# Varying an antibody Fv against a pyrimidine/purine nucleoside phosphorylase

The target, pyrimidine/purine nucleoside phosphorylase from Photobacterium profundum: MLNVNEYFEGQVKSIGFEAQGDRTSVGVMAAGEYTFGTAAPERMTVVKGSMDVKRPGHVEWETFNAGDDFEVPGDSSFEVKITSSTAYLCDYL

The starting Fv: VH: EVQLVQSGAEVKKPGESLKISCKGSGYDFEKSTIGWVRQMPGKGLEWMGIINPEYNDIRYSPSFQGQVTISADKSITTAYLQWSSLKASDTAMYYCARREVTAKNAELHWGQGTLVTVSS VL: DIVMTQTPLSSPVTLGQPASISCRSSQSLLYRHFYDALYWLQQRPGQPPRLLIYEASIRASGVPDRFSGSGAGTDFTLKISRVEAEDVGVYYCMQYADLPHTFGGGTKVEIK

Here is the predicted structure of the unmutated complex.
Amino acid sequence: MLNVNEYFEGQVKSIGFEAQGDRTSVGVMAAGEYTFGTAAPERMTVVKGSMDVKRPGHVEWETFNAGDDFEVPGDSSFEVKITSSTAYLCDYL
Amino acid sequence: EVQLVQSGAEVKKPGESLKISCKGSGYDFEKSTIGWVRQMPGKGLEWMGIINPEYNDIRYSPSFQGQVTISADKSITTAYLQWSSLKASDTAMYYCARREVTAKNAELHWGQGTLVTVSS
Amino acid sequence: DIVMTQTPLSSPVTLGQPASISCRSSQSLLYRHFYDALYWLQQRPGQPPRLLIYEASIRASGVPDRFSGSGAGTDFTLKISRVEAEDVGVYYCMQYADLPHTFGGGTKVEIK
Repeated sequence: MLNVNEYFEGQVKSIGFEAQGDRTSVGVMAAGEYTFGTAAPERMTVVKGSMDVKRPGHVEWETFNAGDDFEVPGDSSFEVKITSSTAYLCDYL
Repeated sequence: EVQLVQSGAEVKKPGESLKISCKGSGYDFEKSTIGWVRQMPGKGLEWMGIINPEYNDIRYSPSFQGQVTISADKSITTAYLQWSSLKASDTAMYYCARREVTAKNAELHWGQGTLVTVSS
Repeated sequence: DIVMTQTPLSSPVTLGQPASISCRSSQSLLYRHFYDALYWLQQRPGQPPRLLIYEASIRASGVPDRFSGSGAGTDFTLKISRVEAEDVGVYYCMQYADLPHTFGGGTKVEIK
């Protein structure tokens, strides 16, 4: 059975699944600003749209476009700014 | 074999500074987070804060924010907990704990503890 | 902060009999719908804490199978099927789903 994750009163939604022993989610973020807590490290891939991201170990905000990926640490958090609806893939590392 | 070896017991007076250490071996220091935990005499465990050495990402419990400093030296795989001015109420056992930070494994390893006694 | 509440405070048990310890969280510990981010820890007298269970139900390496964890969301249980003398100590739950990480108040298991 597929489970839907909802964040920020439905502004961000994703579907998690396991494939080949790996945990993955695919989701969409509506325009907005979000802070995500992380218990495990993640690799985020932008599928369609764009993300502005502030993550640990980086002084400045970074922009990631479709086809780009980035990693975020576990036991931590990161900030995201979305200008228009953006689809992403999240691999849990 | 994962090992966390903490510095020895300390006897201090109020107002003195102190830096205690937690040296790790047997794991990738930069793929781990190191947490610090206080246990006051006869009491339970209290989470103080955590460091990710790879990112120098340091987070504190609200109760300990501004009360201690957490740091690490990657070159010697060592995490630190530091007070600029000790109080008698800092008398406690202090543990370091290492989490392997992965989605597939959440093993947790503990140091042997450092007893800090602060008295006049 | 996620508040962790343990019961009972003290659990005197007869050798060879079961013990059961409850832990409740103020928020769901289910991380991304994959697992419950809960540790069970054992602290024997005079020793550092020791990991027993992670992800609420997975025994850590070297932990006897008389220890088992169950539960999900906000309600979790640690069971010791047959208490041995070496099981005397204080048991803690700890959540690692969100910062700050937080502990339950502990449950003392002792032989009566």

The heavy-chain loops surround target D75 and reach P56, P73 and G74. Light-chain CDR-L1 lies across target R23, Y92, E42 and the stretch from G37 to A39. Numbering is sequential along each chain.

Nothing here has been measured: structures and effects on binding all come from a model. Each variant is built on, and compared with, the best design so far, called the template.

## 1. Heavy-chain R99V + A103K

Heavy-chain R99 forms a salt bridge with target D75 and a hydrogen bond to the A39 backbone, while heavy-chain A103 contacts target R23, Y92 and L93. Predicted binding is essentially unchanged, and the template stays. The valine only grazes D75 and the lysine finds no steady partner. New light-chain contacts with target N5, Y7 and E18 may compensate.

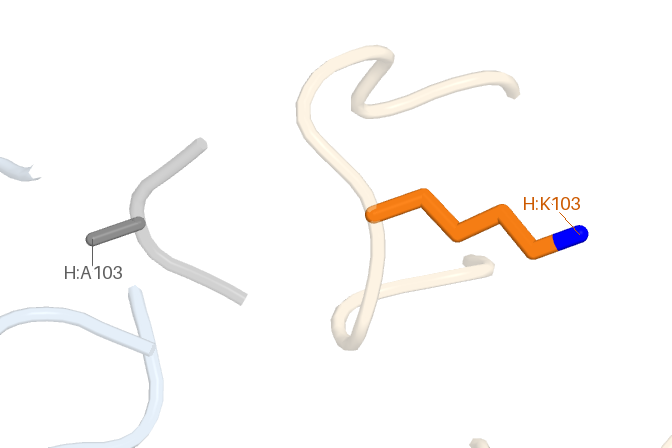
Heavy-chain A103K, with the old binder overlaid on the new pose, shows the old side chain in gray and the new in orange; target residues, blue elsewhere, are too distant to draw. Throughout, dashed lines are the polar contacts of just the one model drawn; the text follows the consensus of the predictions, so the two can differ.

## 2. Heavy-chain D57Y + light-chain H33G + Y35F

Heavy-chain D57 touches target P56 and S76, light-chain H33 meets target N3 and N5, and light-chain Y35 rests on target R23. Predicted affinity rises sharply, making this the template. The new tyrosine keeps the P56 contact, the glycine backbone bonds to N3, and the phenylalanine moves onto target A40. Heavy-chain V101 also gains a main-chain hydrogen bond with target G74. The loops may seat better, though no single mutation can take the credit.

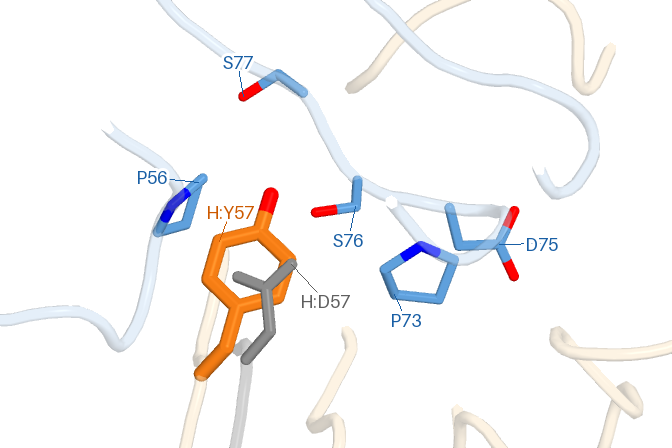
Heavy-chain D57Y with target P56, S76 and S77.

## 3. Heavy-chain R99V + light-chain F35Y + P100L

Heavy-chain R99 links target D75 and A39, light-chain F35 lies against target A40, and light-chain P100 has no stable contact. The calculation strongly disfavors this variant. Valine loses the salt bridge, tyrosine returns to target R23, and the bond to target G74 disappears. Since R99V is tolerated in variant 1, its cost may depend on context, or the other mutations may dominate.

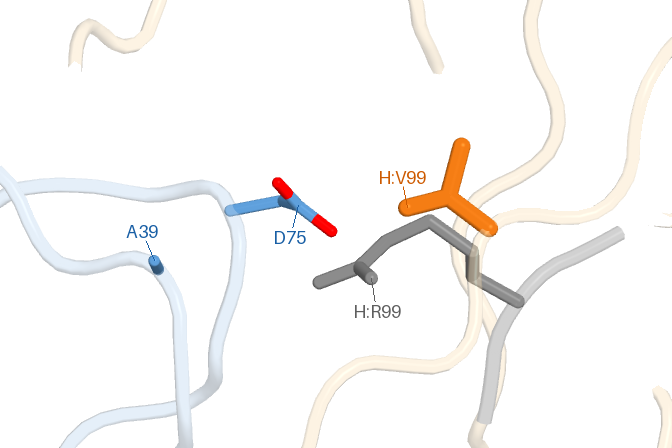
Heavy-chain R99V with target A39 and D75.

## 4. Light-chain Y31Q + G33T + F35W

Light-chain Y31 nestles among target T38, A39, A40 and Y92 and hydrogen-bonds to E42. Light-chain G33 and F35 touch target N3 and A40, respectively. Predicted binding is reduced. Glutamine makes only a backbone bond to target Y7, while threonine and tryptophan both reach Y92. Those contacts probably cannot replace the tyrosine's network.

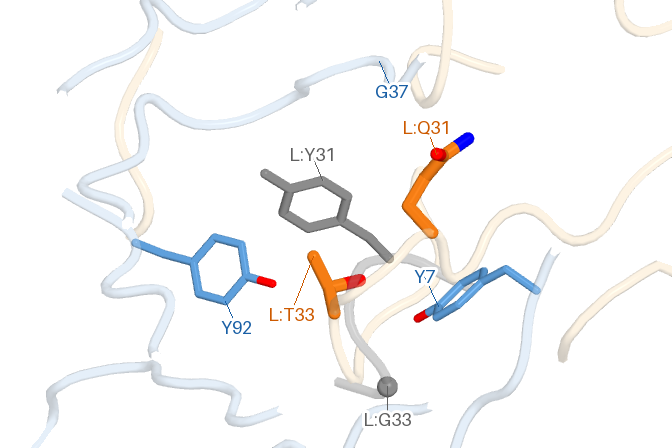
Light-chain Y31Q + G33T with target Y7, G37 and Y92, the old binder overlaid on the new pose.

## 5. Heavy-chain R99H + light-chain F34L

Heavy-chain R99 pairs with target D75, and light-chain F34 covers target G16, F17, R23, T24 and Y92. The variant is slightly inferior by the score. Histidine still hydrogen-bonds to D75, and leucine retains G16, R23 and Y92. Each seems to do part of the old job, which would explain the small cost.

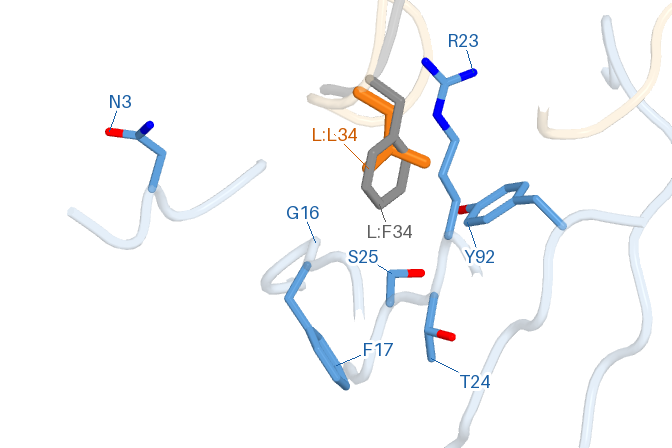
Light-chain F34L with target G16, F17, R23, T24 and Y92.

## 6. Heavy-chain T33R + light-chain F34D

Heavy-chain T33 hydrogen-bonds to target D75, while light-chain F34 fills the patch around target G16 and Y92. Predicted affinity falls steeply. Both replacements form salt bridges, arginine with D75 and aspartate with target R23, but the ring's packing and the bond to target G74 are gone. Charge pairing is probably a poor substitute for buried nonpolar surface here.

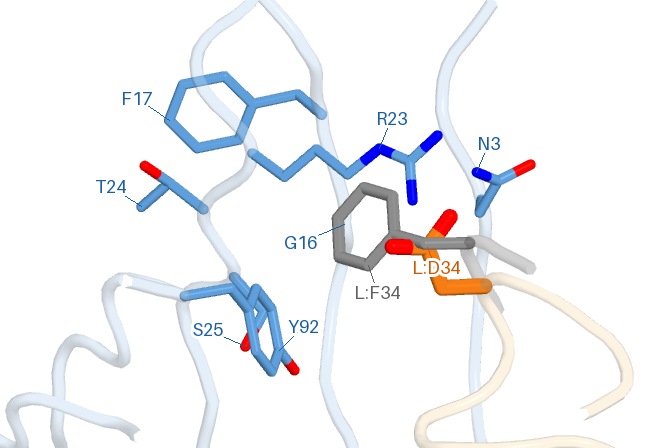
Light-chain F34D with target G16, R23 and Y92.

## 7. Light-chain R32Q + H101R

Light-chain R32 forms a salt bridge with target E42 and bonds to the G37 backbone; light-chain H101 only brushes target D75. These mutations are expected to reduce affinity greatly. Glutamine bonds to target Y7 and Y92 instead, and the new arginine pairs with D75. That carboxylate already has heavy-chain R99, so a second partner probably cannot repay the loss at E42.

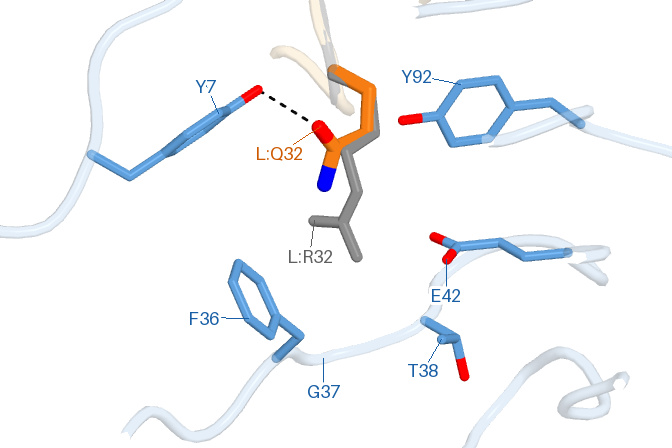
Light-chain R32Q with target Y7, G37, E42 and Y92.

## 8. Heavy-chain N52L + light-chain F34L

Heavy-chain N52 skims target P73, and light-chain F34 spans target G16, F17, R23, T24 and Y92. This variant is disfavored by the calculation. The heavy-chain leucine settles on P73 while heavy-chain V101 loses target P73 and G74, suggesting competition for space. The light-chain leucine gives up T24 and may share the blame.

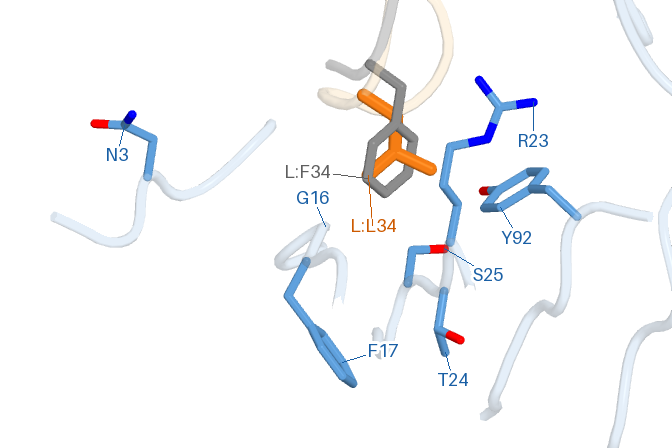
Light-chain F34L with target F17, R23, T24 and Y92.

## 9. Heavy-chain Y55F + Y57L + K104L

Heavy-chain Y55 and Y57 lean on target H58 and P56, respectively, and heavy-chain K104 engages target G21, D22 and L93. Predicted binding is about the same, so the template stands. Phenylalanine finds target P73, and heavy-chain L57 keeps P56. The D22 salt bridge and the bond to target G74 are lost, perhaps offset by renewed contacts from heavy-chain A103 to target R23, Y92 and L93.

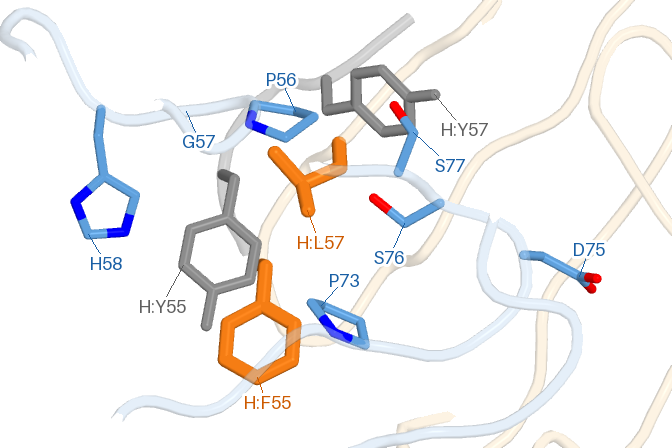
Heavy-chain Y55F + Y57L with target P56, H58 and P73.

## 10. Heavy-chain T33Y + light-chain F35S

Heavy-chain T33 sits against target D75, and light-chain F35 against target A40. The result is far inferior by the score. The model cannot place this variant reliably, so its contacts offer no explanation. Crowding beside D75 and lost packing at A40 are only possibilities.

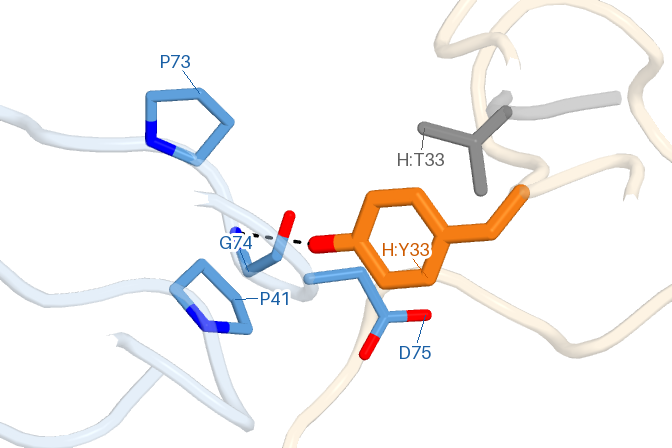
Heavy-chain T33Y with target P41, P73, G74 and D75.

## 11. Heavy-chain R59H + V101T + light-chain F34K

Heavy-chain R59 just reaches target S77, heavy-chain V101 lies along target P73 to D75, and light-chain F34 covers the patch beside target R23. Predicted binding is greatly reduced. Histidine has no lasting contact and threonine only marginal ones. Lysine keeps target Y92 but brings a positive charge close to R23, so repulsion probably compounds the lost packing.

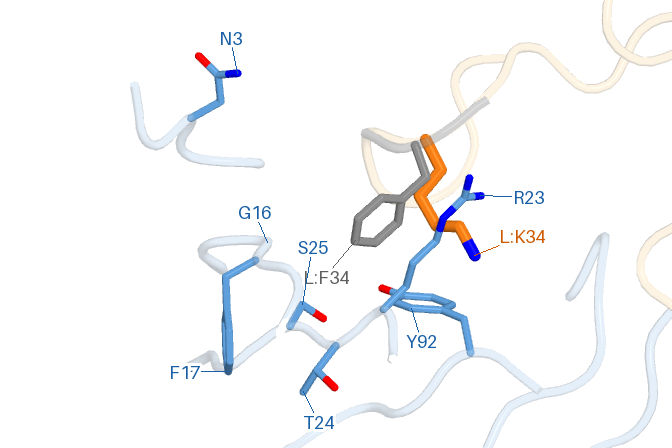
Light-chain F34K with target G16, R23 and Y92.

## 12. Light-chain Y31I + F35V

Light-chain Y31 hydrogen-bonds to target A39, A40 and E42, and light-chain F35 also touches target A40. Predicted affinity falls a long way. Both replacements make only glancing contacts. These short, branched side chains probably lack the reach of the rings, and isoleucine has no hydroxyl to offer.

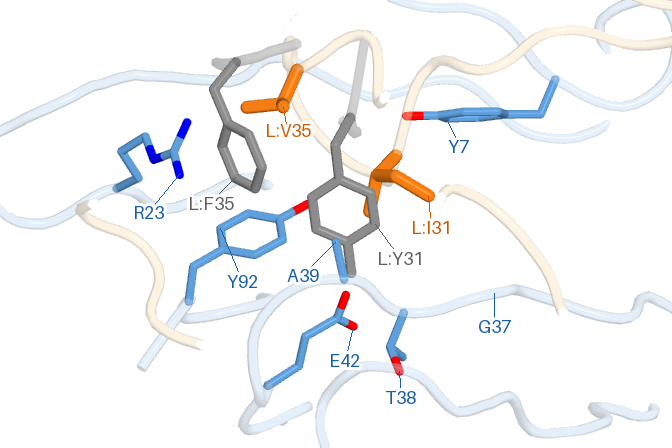
Light-chain Y31I + F35V with target R23, A39, E42 and Y92.

## 13. Light-chain Y31H + E55Q + L99Y

Light-chain Y31 holds target T38 to A40, E42 and Y92. Light-chain E55 forms a salt bridge with target R23, and light-chain L99 grazes target D75. The calculation disfavors the combination heavily. Histidine retains only T38 and A39, and neither other replacement has a steady partner. Losing polar links to both E42 and R23 is a plausible cause.

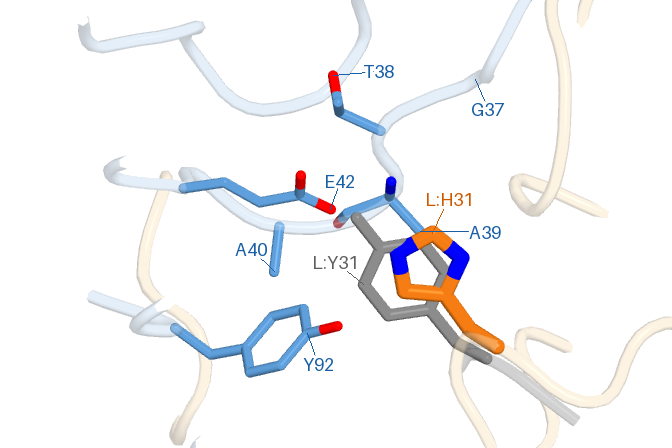
Light-chain Y31H with target T38, A39, A40, E42 and Y92.

## 14. Heavy-chain A103D + light-chain A97I + D98E

Heavy-chain A103 lightly touches target P41 and L93, light-chain A97 brushes target A39, and light-chain D98 has no stable contact. The variant is slightly superior by the score and becomes the template. The contacts stay much the same and do not explain the gain.

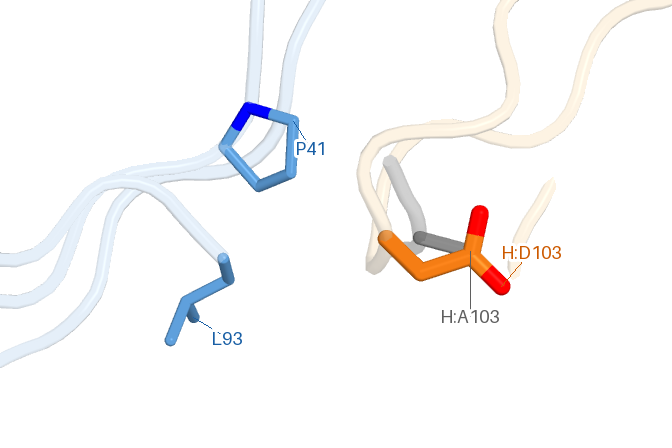
Heavy-chain A103D with target P41 and L93.

## 15. Heavy-chain E30T + light-chain D36S

Neither acidic residue touches the target consistently. Replacing them is expected to enhance affinity slightly, and both mutations join the template. The new residues make no steady contact either, so any benefit is presumably indirect, perhaps through overall charge or loop shape.

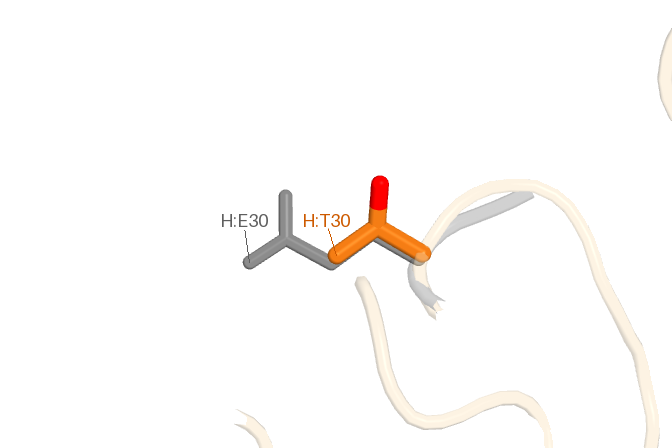
Heavy-chain E30T, with no target residue near enough to draw.

## 16. Heavy-chain Y55D + light-chain I97V

Heavy-chain Y55 skims target P56 to H58 and P73, while light-chain I97 just meets target A39. Predicted affinity holds about level, and the template is kept. Aspartate rests against P56, and valine remains marginal at A39. Both positions appear peripheral and tolerant.

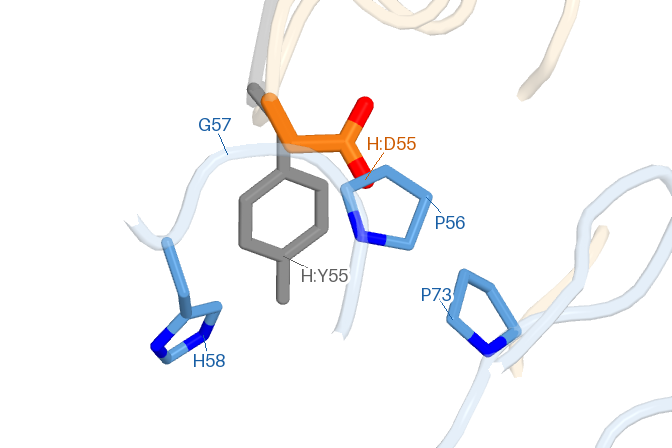
Heavy-chain Y55D with target P56, G57, H58 and P73.

## 17. Heavy-chain T33S + R99K + V101T

Heavy-chain T33 and R99 grip target D75, and heavy-chain V101 bonds through its backbone to target G74. Predicted binding is practically unchanged, and the mutations are not carried forward. Serine keeps the hydrogen bond, lysine the salt bridge, and threonine the backbone bond. Preserving the chemistry seems to be enough.

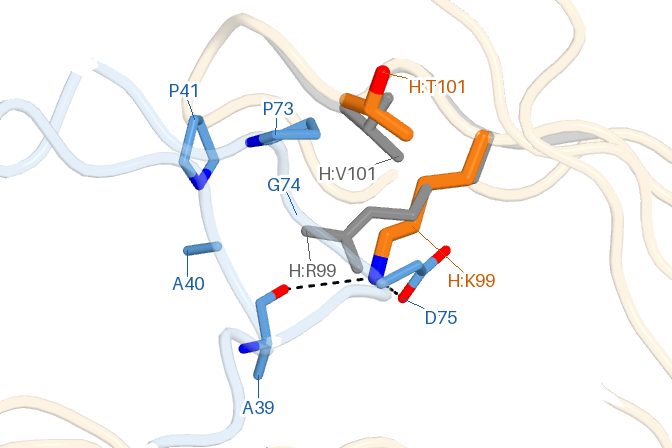
Heavy-chain R99K + V101T with target A39, G74 and D75.

## 18. Heavy-chain Y55M + D103Y

Heavy-chain Y55 has faint contacts around target P56 and P73, as does heavy-chain D103 with target P41 and L93. Predicted affinity falls. Methionine stays marginal, while the new tyrosine engages target R23, A40, Y92 and L93. However, heavy-chain V101 and K104 lose their backbone bonds to target G74 and L93, suggesting that the ring displaces CDR-H3.

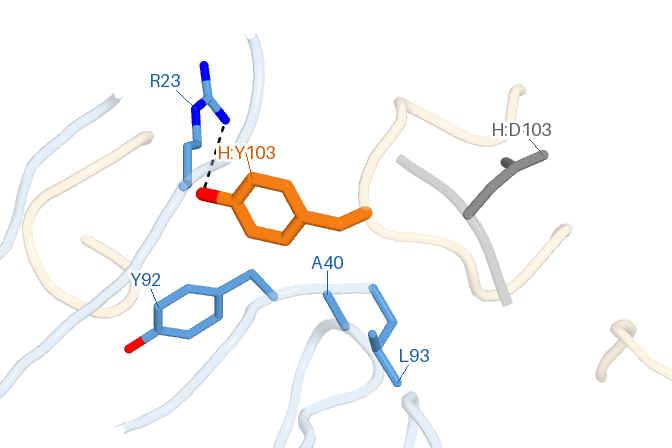
Heavy-chain D103Y with target R23, A40, Y92 and L93, the old binder overlaid on the new pose.

## The final design and what the target wants

The best design overall is variant 15: VH: EVQLVQSGAEVKKPGESLKISCKGSGYDFTKSTIGWVRQMPGKGLEWMGIINPEYNYIRYSPSFQGQVTISADKSITTAYLQWSSLKASDTAMYYCARREVTDKNAELHWGQGTLVTVSS VL: DIVMTQTPLSSPVTLGQPASISCRSSQSLLYRGFFSALYWLQQRPGQPPRLLIYEASIRASGVPDRFSGSGAGTDFTLKISRVEAEDVGVYYCMQYIELPHTFGGGTKVEIK

It carries heavy-chain E30T + D57Y + A103D and light-chain H33G + Y35F + D36S + A97I + D98E. Its interface is modelled with confidence, and predicted binding is greatly improved over the start, with the largest step at variant 2.

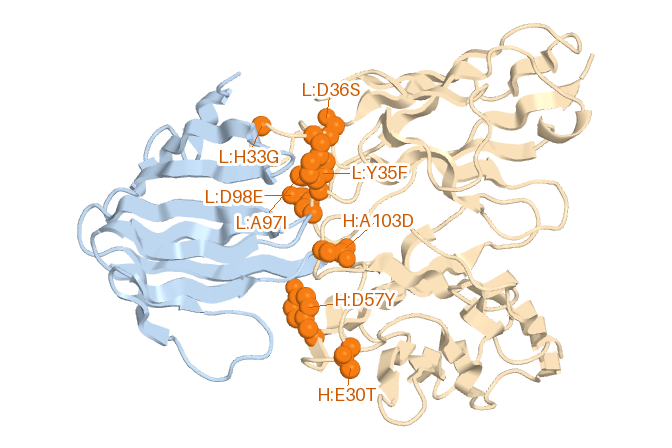
The final complex, with the target pale blue, the binder pale orange and side chains that differ from the start as orange spheres.

On the light chain, the predictions favor Y31 for packing and hydrogen bonds around target A40 and E42, and R32 for a salt bridge to target E42. They favor phenylalanines at light-chain 34 and 35, over target G16, R23 and Y92 and against target A40, respectively. Light-chain G33, and light-chain E55 opposite target R23, belong to the same preferred arrangement.

On the heavy chain, they favor a small hydroxyl side chain at 33 and arginine or lysine at 99, both facing target D75, with valine or threonine at 101 beside target G74. Heavy-chain 55 and 57 look more permissive.

The calculation disfavors variants that replace light-chain Y31 or R32, put either charge at light-chain 34, shrink light-chain 35, enlarge heavy-chain 33 or place tyrosine at heavy-chain 103. Every variant combines mutations, so these assignments remain inferences, but added salt bridges repeatedly fail to rescue predicted binding when CDR-L1 contacts are lost.